# Reviewing changes to a minibinder for a bacterial adenine methyltransferase

The target was a bacterial adenine methyltransferase, or possibly one domain of it.

Target sequence: MYSSHTDCWATPQAFFDQLNGEFGFTLDVCATAENAKCSAFFSPEVDGLVQQWTGICWMNPPYGRSIGRWVQKAFESAMGNGATVVCLLPARTDTRWWHDYCMSAQEIRFVKGRLRFGGGENSAPFPSAIVVFRPNASTTGVLEISAINNNGGAK

The site spanned a helical stretch (Trp98 to Ser104), strand segments (Glu107 to Lys112 and Val142 to Ala147) and nearby loops. The binder had 72 residues.

Starting design: MDEARVTLPPIDLTVRPEGDRIRIEIDFHDDPEAERRIRRLIVEALQDVDDPELRNPKAVARRVRAYLEARR

Co-folded model of the target and the binder:
């Protein structure tokens, strides 16, 4: 079981729409029918961790103790399966999964301010980052870092 | 704004504006041990995203230089 009520942080729609305009997401790898951001998605019953991820993937995983497995899967899907995986993660740069996988990402975008998950609730108690894993070993030695507006958190 | 190029042995940085973002490209000169250590330090130096100077390539390059030099 990869999700709980306290770990489920539904992506703000306007923030997603900004990124979708840029990336053109085709698969939401961790969603329910109620919160999926793509018509193609993996639900808890299917379990995205055991699926093949292809195309341009959106990943907003549960923020509990399994988050590292999701991040690992995203990295491996880009390296071995040709996927582009755009991850919305807490910016917890002191974690093992950040060091083991996010440091190998081609792009990291730190979100300015705090996102408002769950459709207008209070701002999240943690900073967020977008971590982009791209298919291609030729991106070794390049790291792109930027900040991104959180205007999607405004509804 | 113009890009900023900085030599910070053992690496080179190029900091470029790209729309409303700043892009940092790092050349590790095929040195894998330096790459791993320096990637971590650069991400740490830049994770304060509320700093408005993160839109200025020269300011970004200055921050990275200062952070790496403090940890030599």
């Amino acid at each position: 079981m990869y999700s709980s009520h306290t770990d489920c942080w539904a992506t703000p729609q306007a923030f997603f729409d900004q990124l979708n305009g840029e990336f053109g997401f085709t698969l939401d790898v961790c969603a329910t029918a109620e919160n999926a951001k793509c018509s193609a998605f993996f639900s808890p019953e299917v379990d995205g961790l055991v699926q093949q991820w292809t195309g341009i993937c959106w990943m907003n995983p549960p923020y509990g103790r399994s988050i590292g497995r999701w991040v690992q899967k995203a990295f491996e899907s880009a390296m071995g399966n040709g996927a582009t995986v755009v991850c919305l993660l807490p910016a917890r740069t002191d974690t093992r999964w950040w060091h083991d996988y996010c440091m190998s990402a081609q792009e990291i975008r730190f979100v300015k301010g705090r996102l408002r998950f769950g459709g207008g609730e209070n701002s999240a108690p943690f900073p967020s980052a977008i971590v982009v894993f791209r298919p291609n070993a030729s991106t070794t030695g390049v790291l792109e870092i930027s900040a991104i507006n959180n205007n999607g958190g405004a509804k | 704004m113009d890009e900023a190029r900085v030599t910070l042995p053992p690496i080179d940085l190029t900091v470029r504006p790209e729309g409303d973002r700043i892009r940092i490209e790092i050349d590790f000169h095929d040195d894998p041990e330096a790459e791993r250590r320096i990637r971590r330090l650069i991400v740490e130096a830049l994770q304060d995203v509320d700093d408005p100077e993160l839109r200025n390539p020269k300011a970004v390059a200055r921050r990275v230089r200062a952070y790496l030099e403090a940890r030599r």

All structures and outcomes here were computed, not measured, so every statement about binding is a prediction. Each step changed the working design, meaning the best so far, and was compared with it.

## 1. I22Y+R39E

This pair ranked worse and was dropped. In the binder's first helix, Arg39 had hydrogen-bonded to the backbone of target Met103 and packed against target Leu143, while strand residue Ile22 only grazed the target. Glutamate cannot donate that bond, a plausible cost, but the variant had no reliable pose to examine.

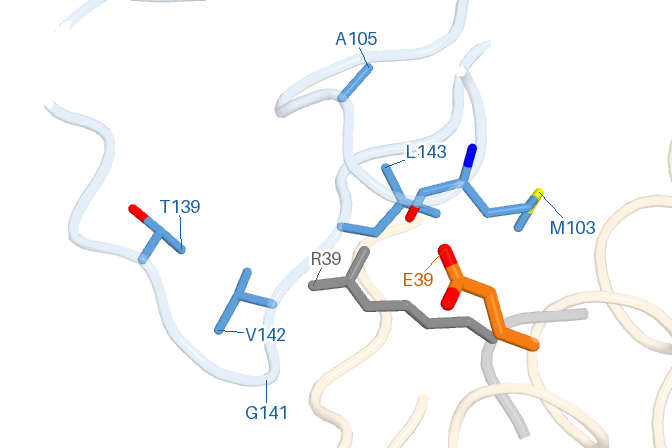
R39E near target Met103 and Leu143, with the old side chain gray, the new one orange and target residues blue. Dashes in these pictures mark polar contacts in a single prediction; the text goes by what most predictions agree on, which may be fewer bonds.

## 2. R36K

R36K was predicted to boost binding greatly and was kept. Arg36, in the first helix, had no consistent partner, whereas lysine hydrogen-bonded to the backbone of target Asp100 and lay against Met103. This new attachment may have helped, although contacts also shifted elsewhere.

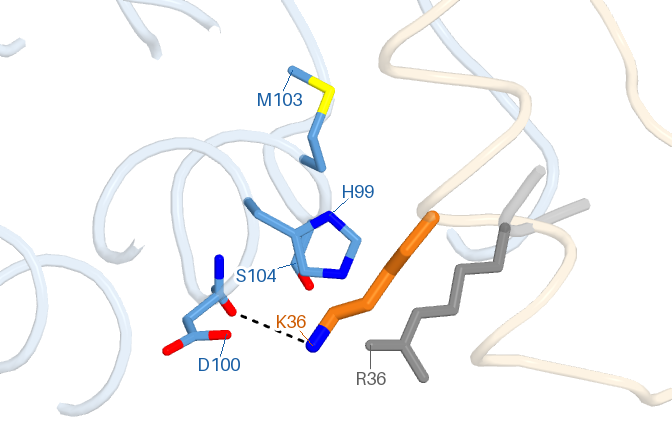
R36K beside target His99, Asp100 and Met103.

## 3. R37Q+L46N

Predicted binding was sharply reduced, and both first-helix changes were discarded. Binder Arg37 had no lasting contact, and Leu46 had brushed target Phe110 and Ile145. Polar asparagine may have suited those hydrophobic neighbors poorly, but the pose was too uncertain to tell.

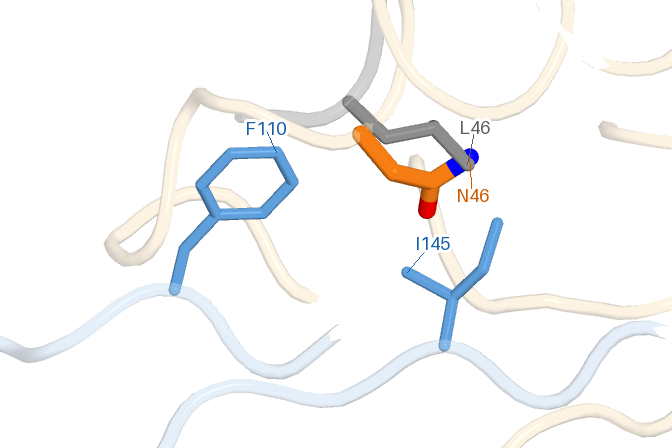
L46N near target Phe110 and Ile145.

## 4. R21K+I26Y

The modelled interaction got stronger, and both changes were carried forward. On the binder's third strand, Lys21 kept arginine's salt bridge to target Glu107 and traded the one to Glu22 for Glu144. In the following loop, Tyr26 retained the backbone bond to target Gly141 and extended its packing to Val142. Either could have supplied the gain.

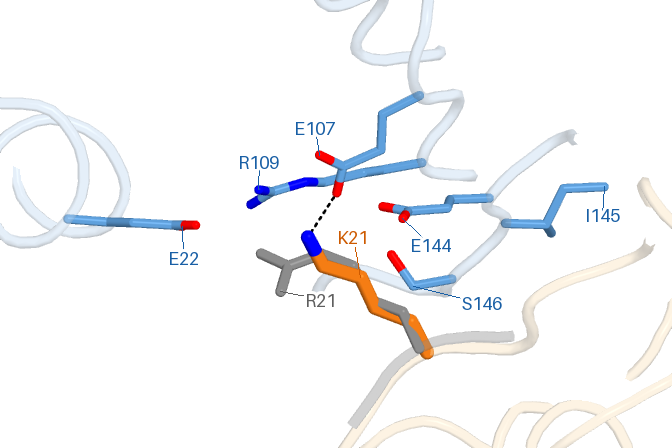
R21K among target Glu22, Glu107, Arg109 and Glu144.

## 5. E35Q

E35Q ranked far worse and was rejected. Glu35, in the first helix, had rested on target Thr140 and hydrogen-bonded to the Gly141 backbone. Glutamine kept only the packing, suggesting that the charged carboxylate was the better acceptor for this loop.

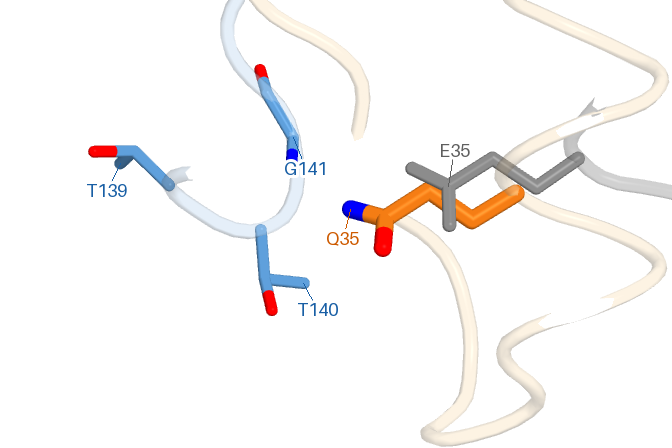
E35Q next to target Thr140 and Gly141.

## 6. R23S

This change was predicted to be harmless, but was not adopted. Strand residue Arg23 had packed on target Val142 and formed a salt bridge with Glu144, and serine hardly reached either. That salt bridge was apparently dispensable.

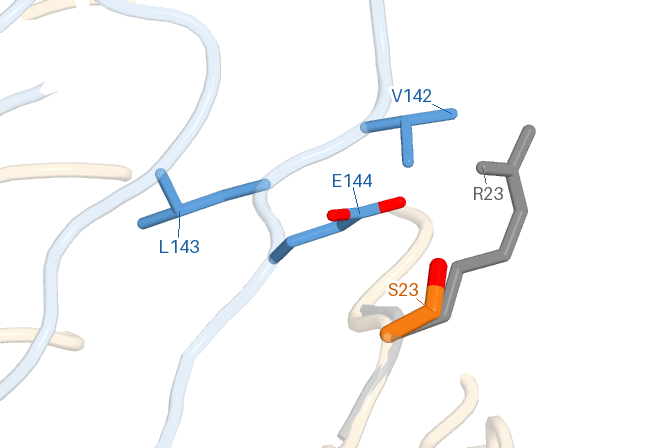
R23S facing target Val142, Leu143 and Glu144.

## 7. R40N

Predicted binding improved, and R40N joined the working design. Like the arginine in this first-helix position, asparagine bonded to the backbone of target Thr93 and packed on Met103. It added a hydrogen bond to Trp98, and binder Glu44 gained one to Thr93. A compact amide seemed to fit these polar groups better.

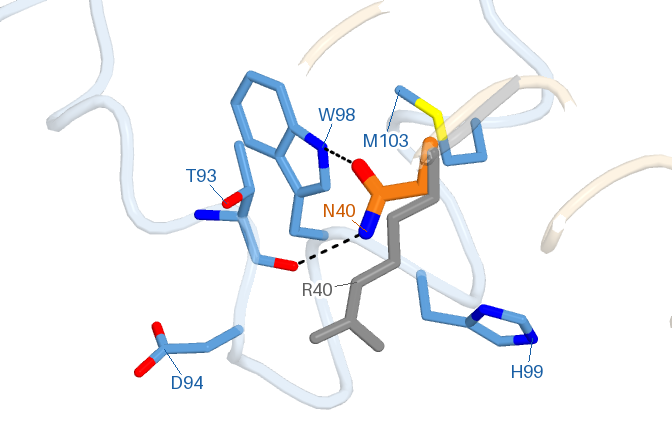
R40N among target Thr93, Trp98 and Met103.

## 8. Q47F+L54M

Together these were predicted to diminish binding and were set aside. Phe47, in the first helix, added target Ala91 and Pro127 to glutamine's contact with Phe110. Met54, in the second helix, added Phe110 to leucine's packing along target Ile145 to Ala147. The broader contacts did not explain the decline.

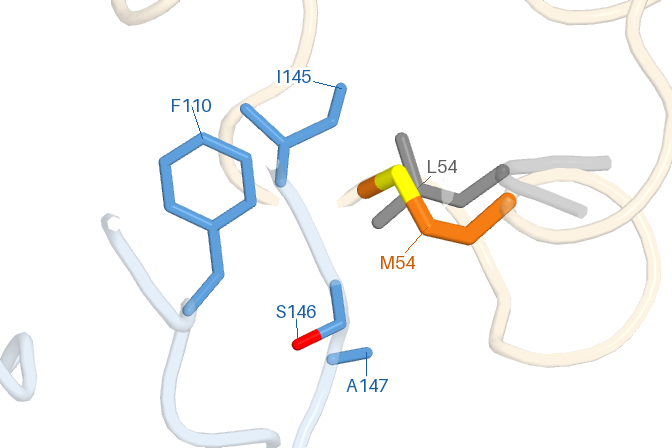
L54M near target Phe110, Ile145, Ser146 and Ala147.

## 9. K36R+A59E

Predicted binding was essentially unchanged, so the working design stayed. Arg36 packed against target His99, Asp100 and Met103 but lacked lysine's backbone bond. Position 59, in the third helix, had no stable contact either way. Since arginine now reached the target, lysine's earlier advantage may have depended on the surrounding sequence, though A59E clouded the comparison.

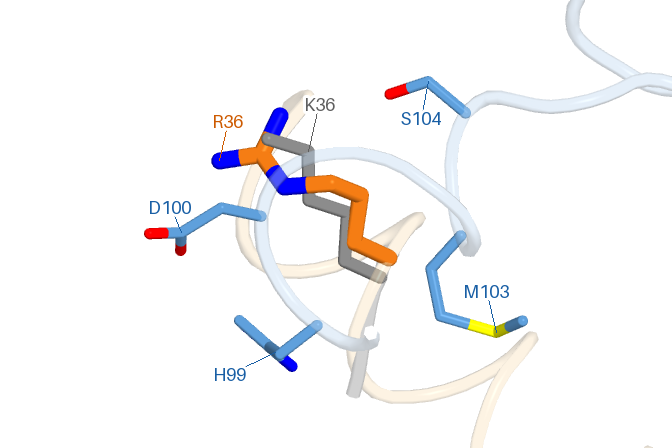
K36R beside target His99, Asp100 and Met103.

## 10. R23Y+E33Y

The modelled interaction got much weaker, and neither tyrosine was kept. Tyr23 lay against target Glu144 without the salt bridge, while Tyr33, in the first helix, lost glutamate's hydrogen bond to target His99. Serine had been tolerated at 23, so ring bulk or the change at 33 seemed likelier causes than the missing salt bridge.

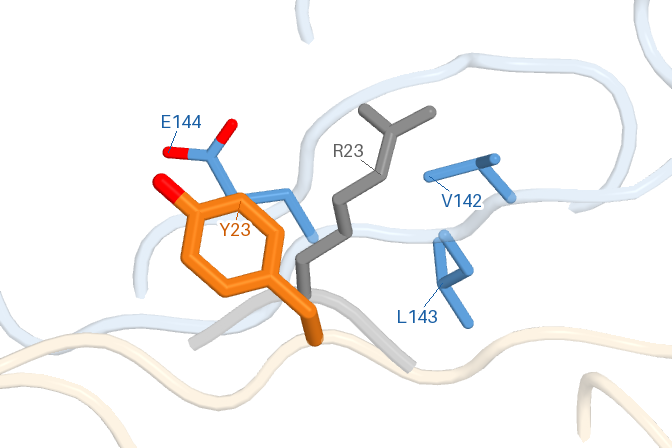
R23Y facing target Val142, Leu143 and Glu144.

## 11. I22K+L54P

This combination was predicted to be very harmful and was dropped. Lys22 preserved the backbone bond to target Ile145, but Pro54 lost leucine's packing along target Ile145 to Ala147. Proline may also have distorted the second helix, though the cost of a charge at 22 could not be separated out.

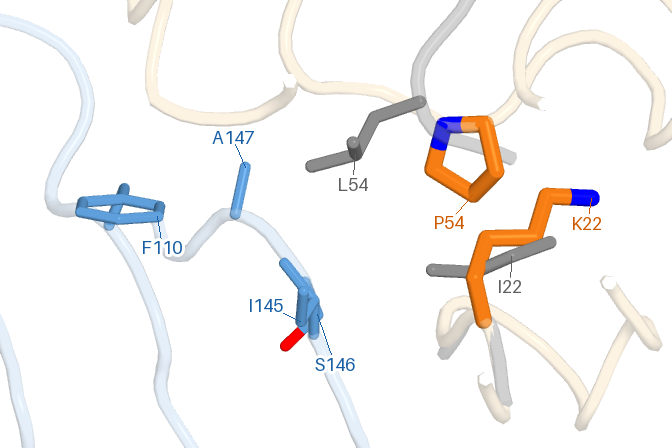
I22K+L54P near target Phe110, Ile145, Ser146 and Ala147.

## 12. L41E+D51A

The pair ranked better and became part of the working design. Position 41, in the first helix, had no persistent target contact before or after. In the second helix, Ala51 only skimmed target Ala147, where aspartate had packed. The contacts left the gain unexplained.

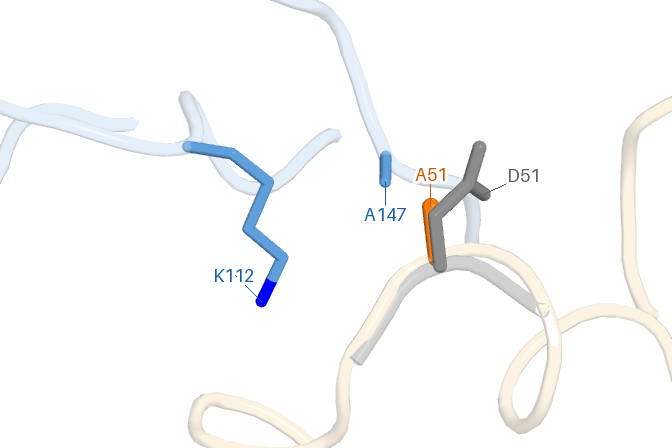
D51A near target Lys112 and Ala147.

## 13. L46N

Alone, L46N was predicted to diminish binding severely and was rejected. Leu46 had packed on target Phe110. Asparagine touched Ile145 instead, and binder Leu54 lost its hold on target Ile145 and Ser146. Leucine probably helped seat both helices on this hydrophobic patch.

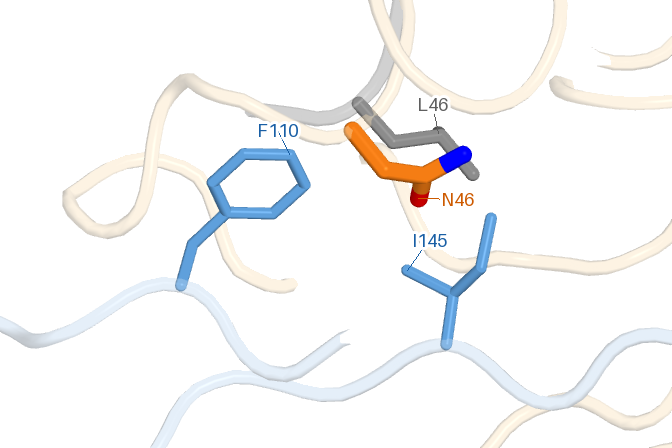
L46N beside target Phe110 and Ile145.

## 14. I22F

Predicted binding was reduced, so isoleucine stayed. The backbone bond to target Ile145 survived, but binder Gln47 and Val49 lost their backbone hydrogen bonds to target Lys112. The larger ring may have nudged the end of the first helix out of place.

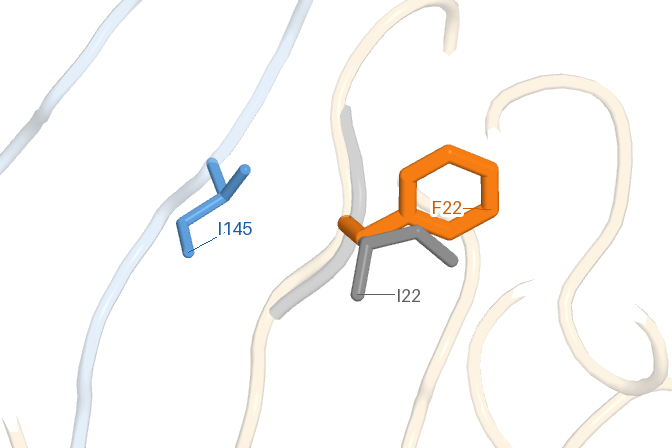
I22F next to target Ile145.

## 15. V43Q+D48V

These changes ranked far worse and were discarded. In the first helix, Val43 had spanned target Met103 and Phe110, but glutamine kept only Met103. Loop residue Val48 lost aspartate's faint contact with target Lys112, and binder Lys36 came away from the target helix. A longer, polar side chain at 43 may have unseated the binder's helix, but it was not tested alone.

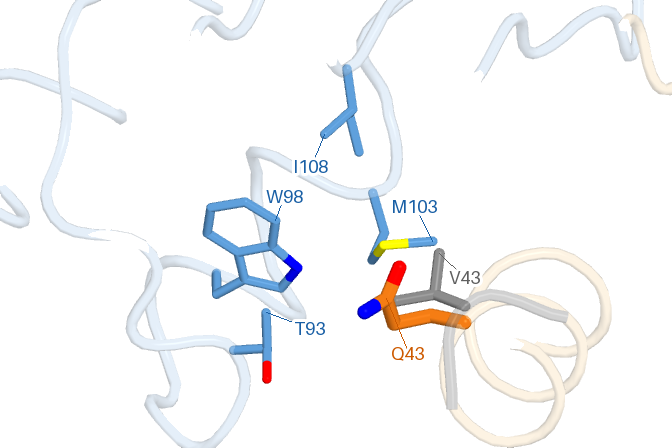
V43Q near target Thr93, Trp98, Met103 and Ile108, with the old binder laid onto the new pose.

## 16. L46K

L46K was predicted to be strongly harmful and was not kept. Leucine had rested on target Phe110, and the lysine variant could not be placed reliably. Together with asparagine's result, this suggested that the position needed a nonpolar side chain.

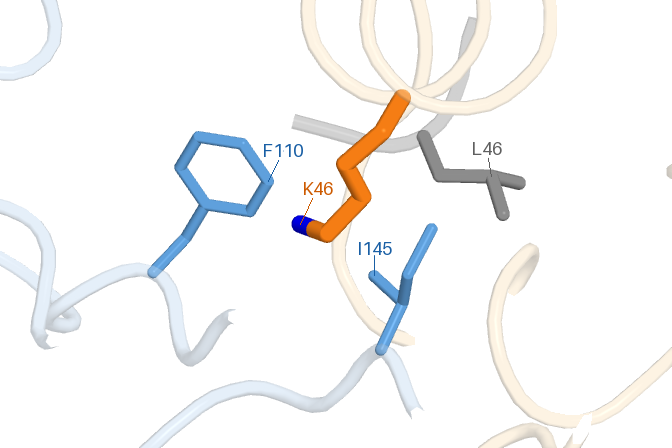
L46K near target Phe110 and Ile145.

## 17. E18Y+K36F

The modelled interaction weakened greatly, and the working design stood. On the second strand, Tyr18 replaced a like-charge approach to target Glu144 with packing. Phe36 lost lysine's bond to target Asp100 and scarcely met Met103, while binder Asn40 and Glu44 lost their bonds to target Thr93. Those losses made K36F the likelier cause, without isolating it.

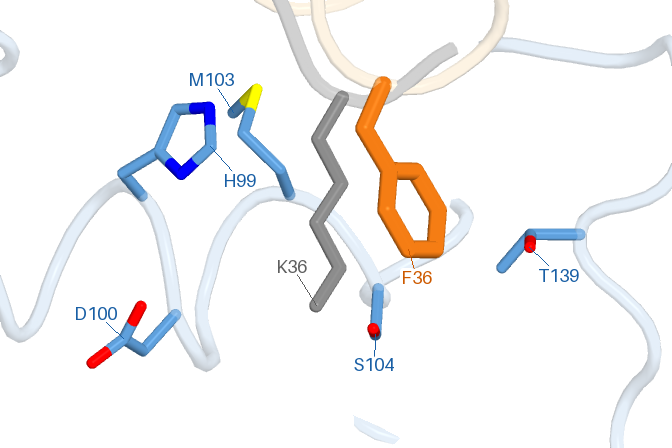
K36F near target His99, Asp100, Met103 and Ser104.

## What the predictions favor

The best design came from step 12 and carried R21K+I26Y+R36K+R40N+L41E+D51A. It ranked far better than the start, with a confidently modelled interface.

Final design: MDEARVTLPPIDLTVRPEGDKIRIEYDFHDDPEAEKRIRNEIVEALQDVDAPELRNPKAVARRVRAYLEARR

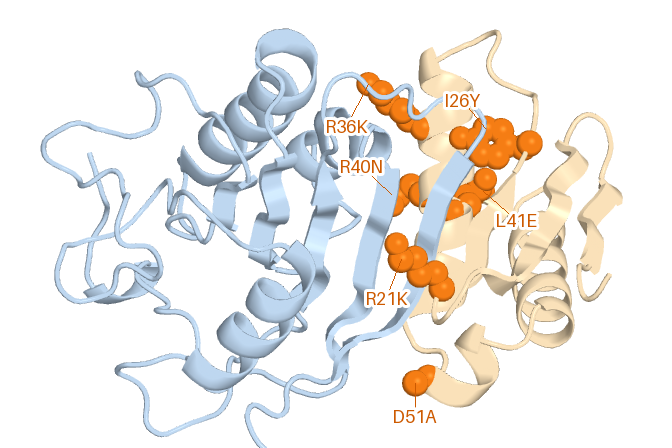
The final complex, with the target pale blue, the binder pale orange and side chains that differ from the start as orange spheres.

The predictions favored a binder that paired with the target's strand, through backbone bonds from positions 22, 24 and 26 to target Ile145, Leu143 and Gly141. Alongside, Lys21 met target Glu107 and Glu144. Isoleucine was preferred to phenylalanine at 22, while position 23 tolerated serine.

On the first helix, they favored polar side chains able to hydrogen-bond: glutamate at 35, lysine (or perhaps arginine) at 36, arginine at 39 and asparagine at 40. Aliphatic residues covered the hydrophobic patch, with Val43 and Leu46 on target Phe110 and Leu54 along target Ile145 to Ala147.

The clearest things to avoid were polar or charged residues at 46 and glutamine at 35. Glutamine at 43, proline at 54 and aromatic rings at 33, 36 or 47 were also suspect, though each was tried only with another change.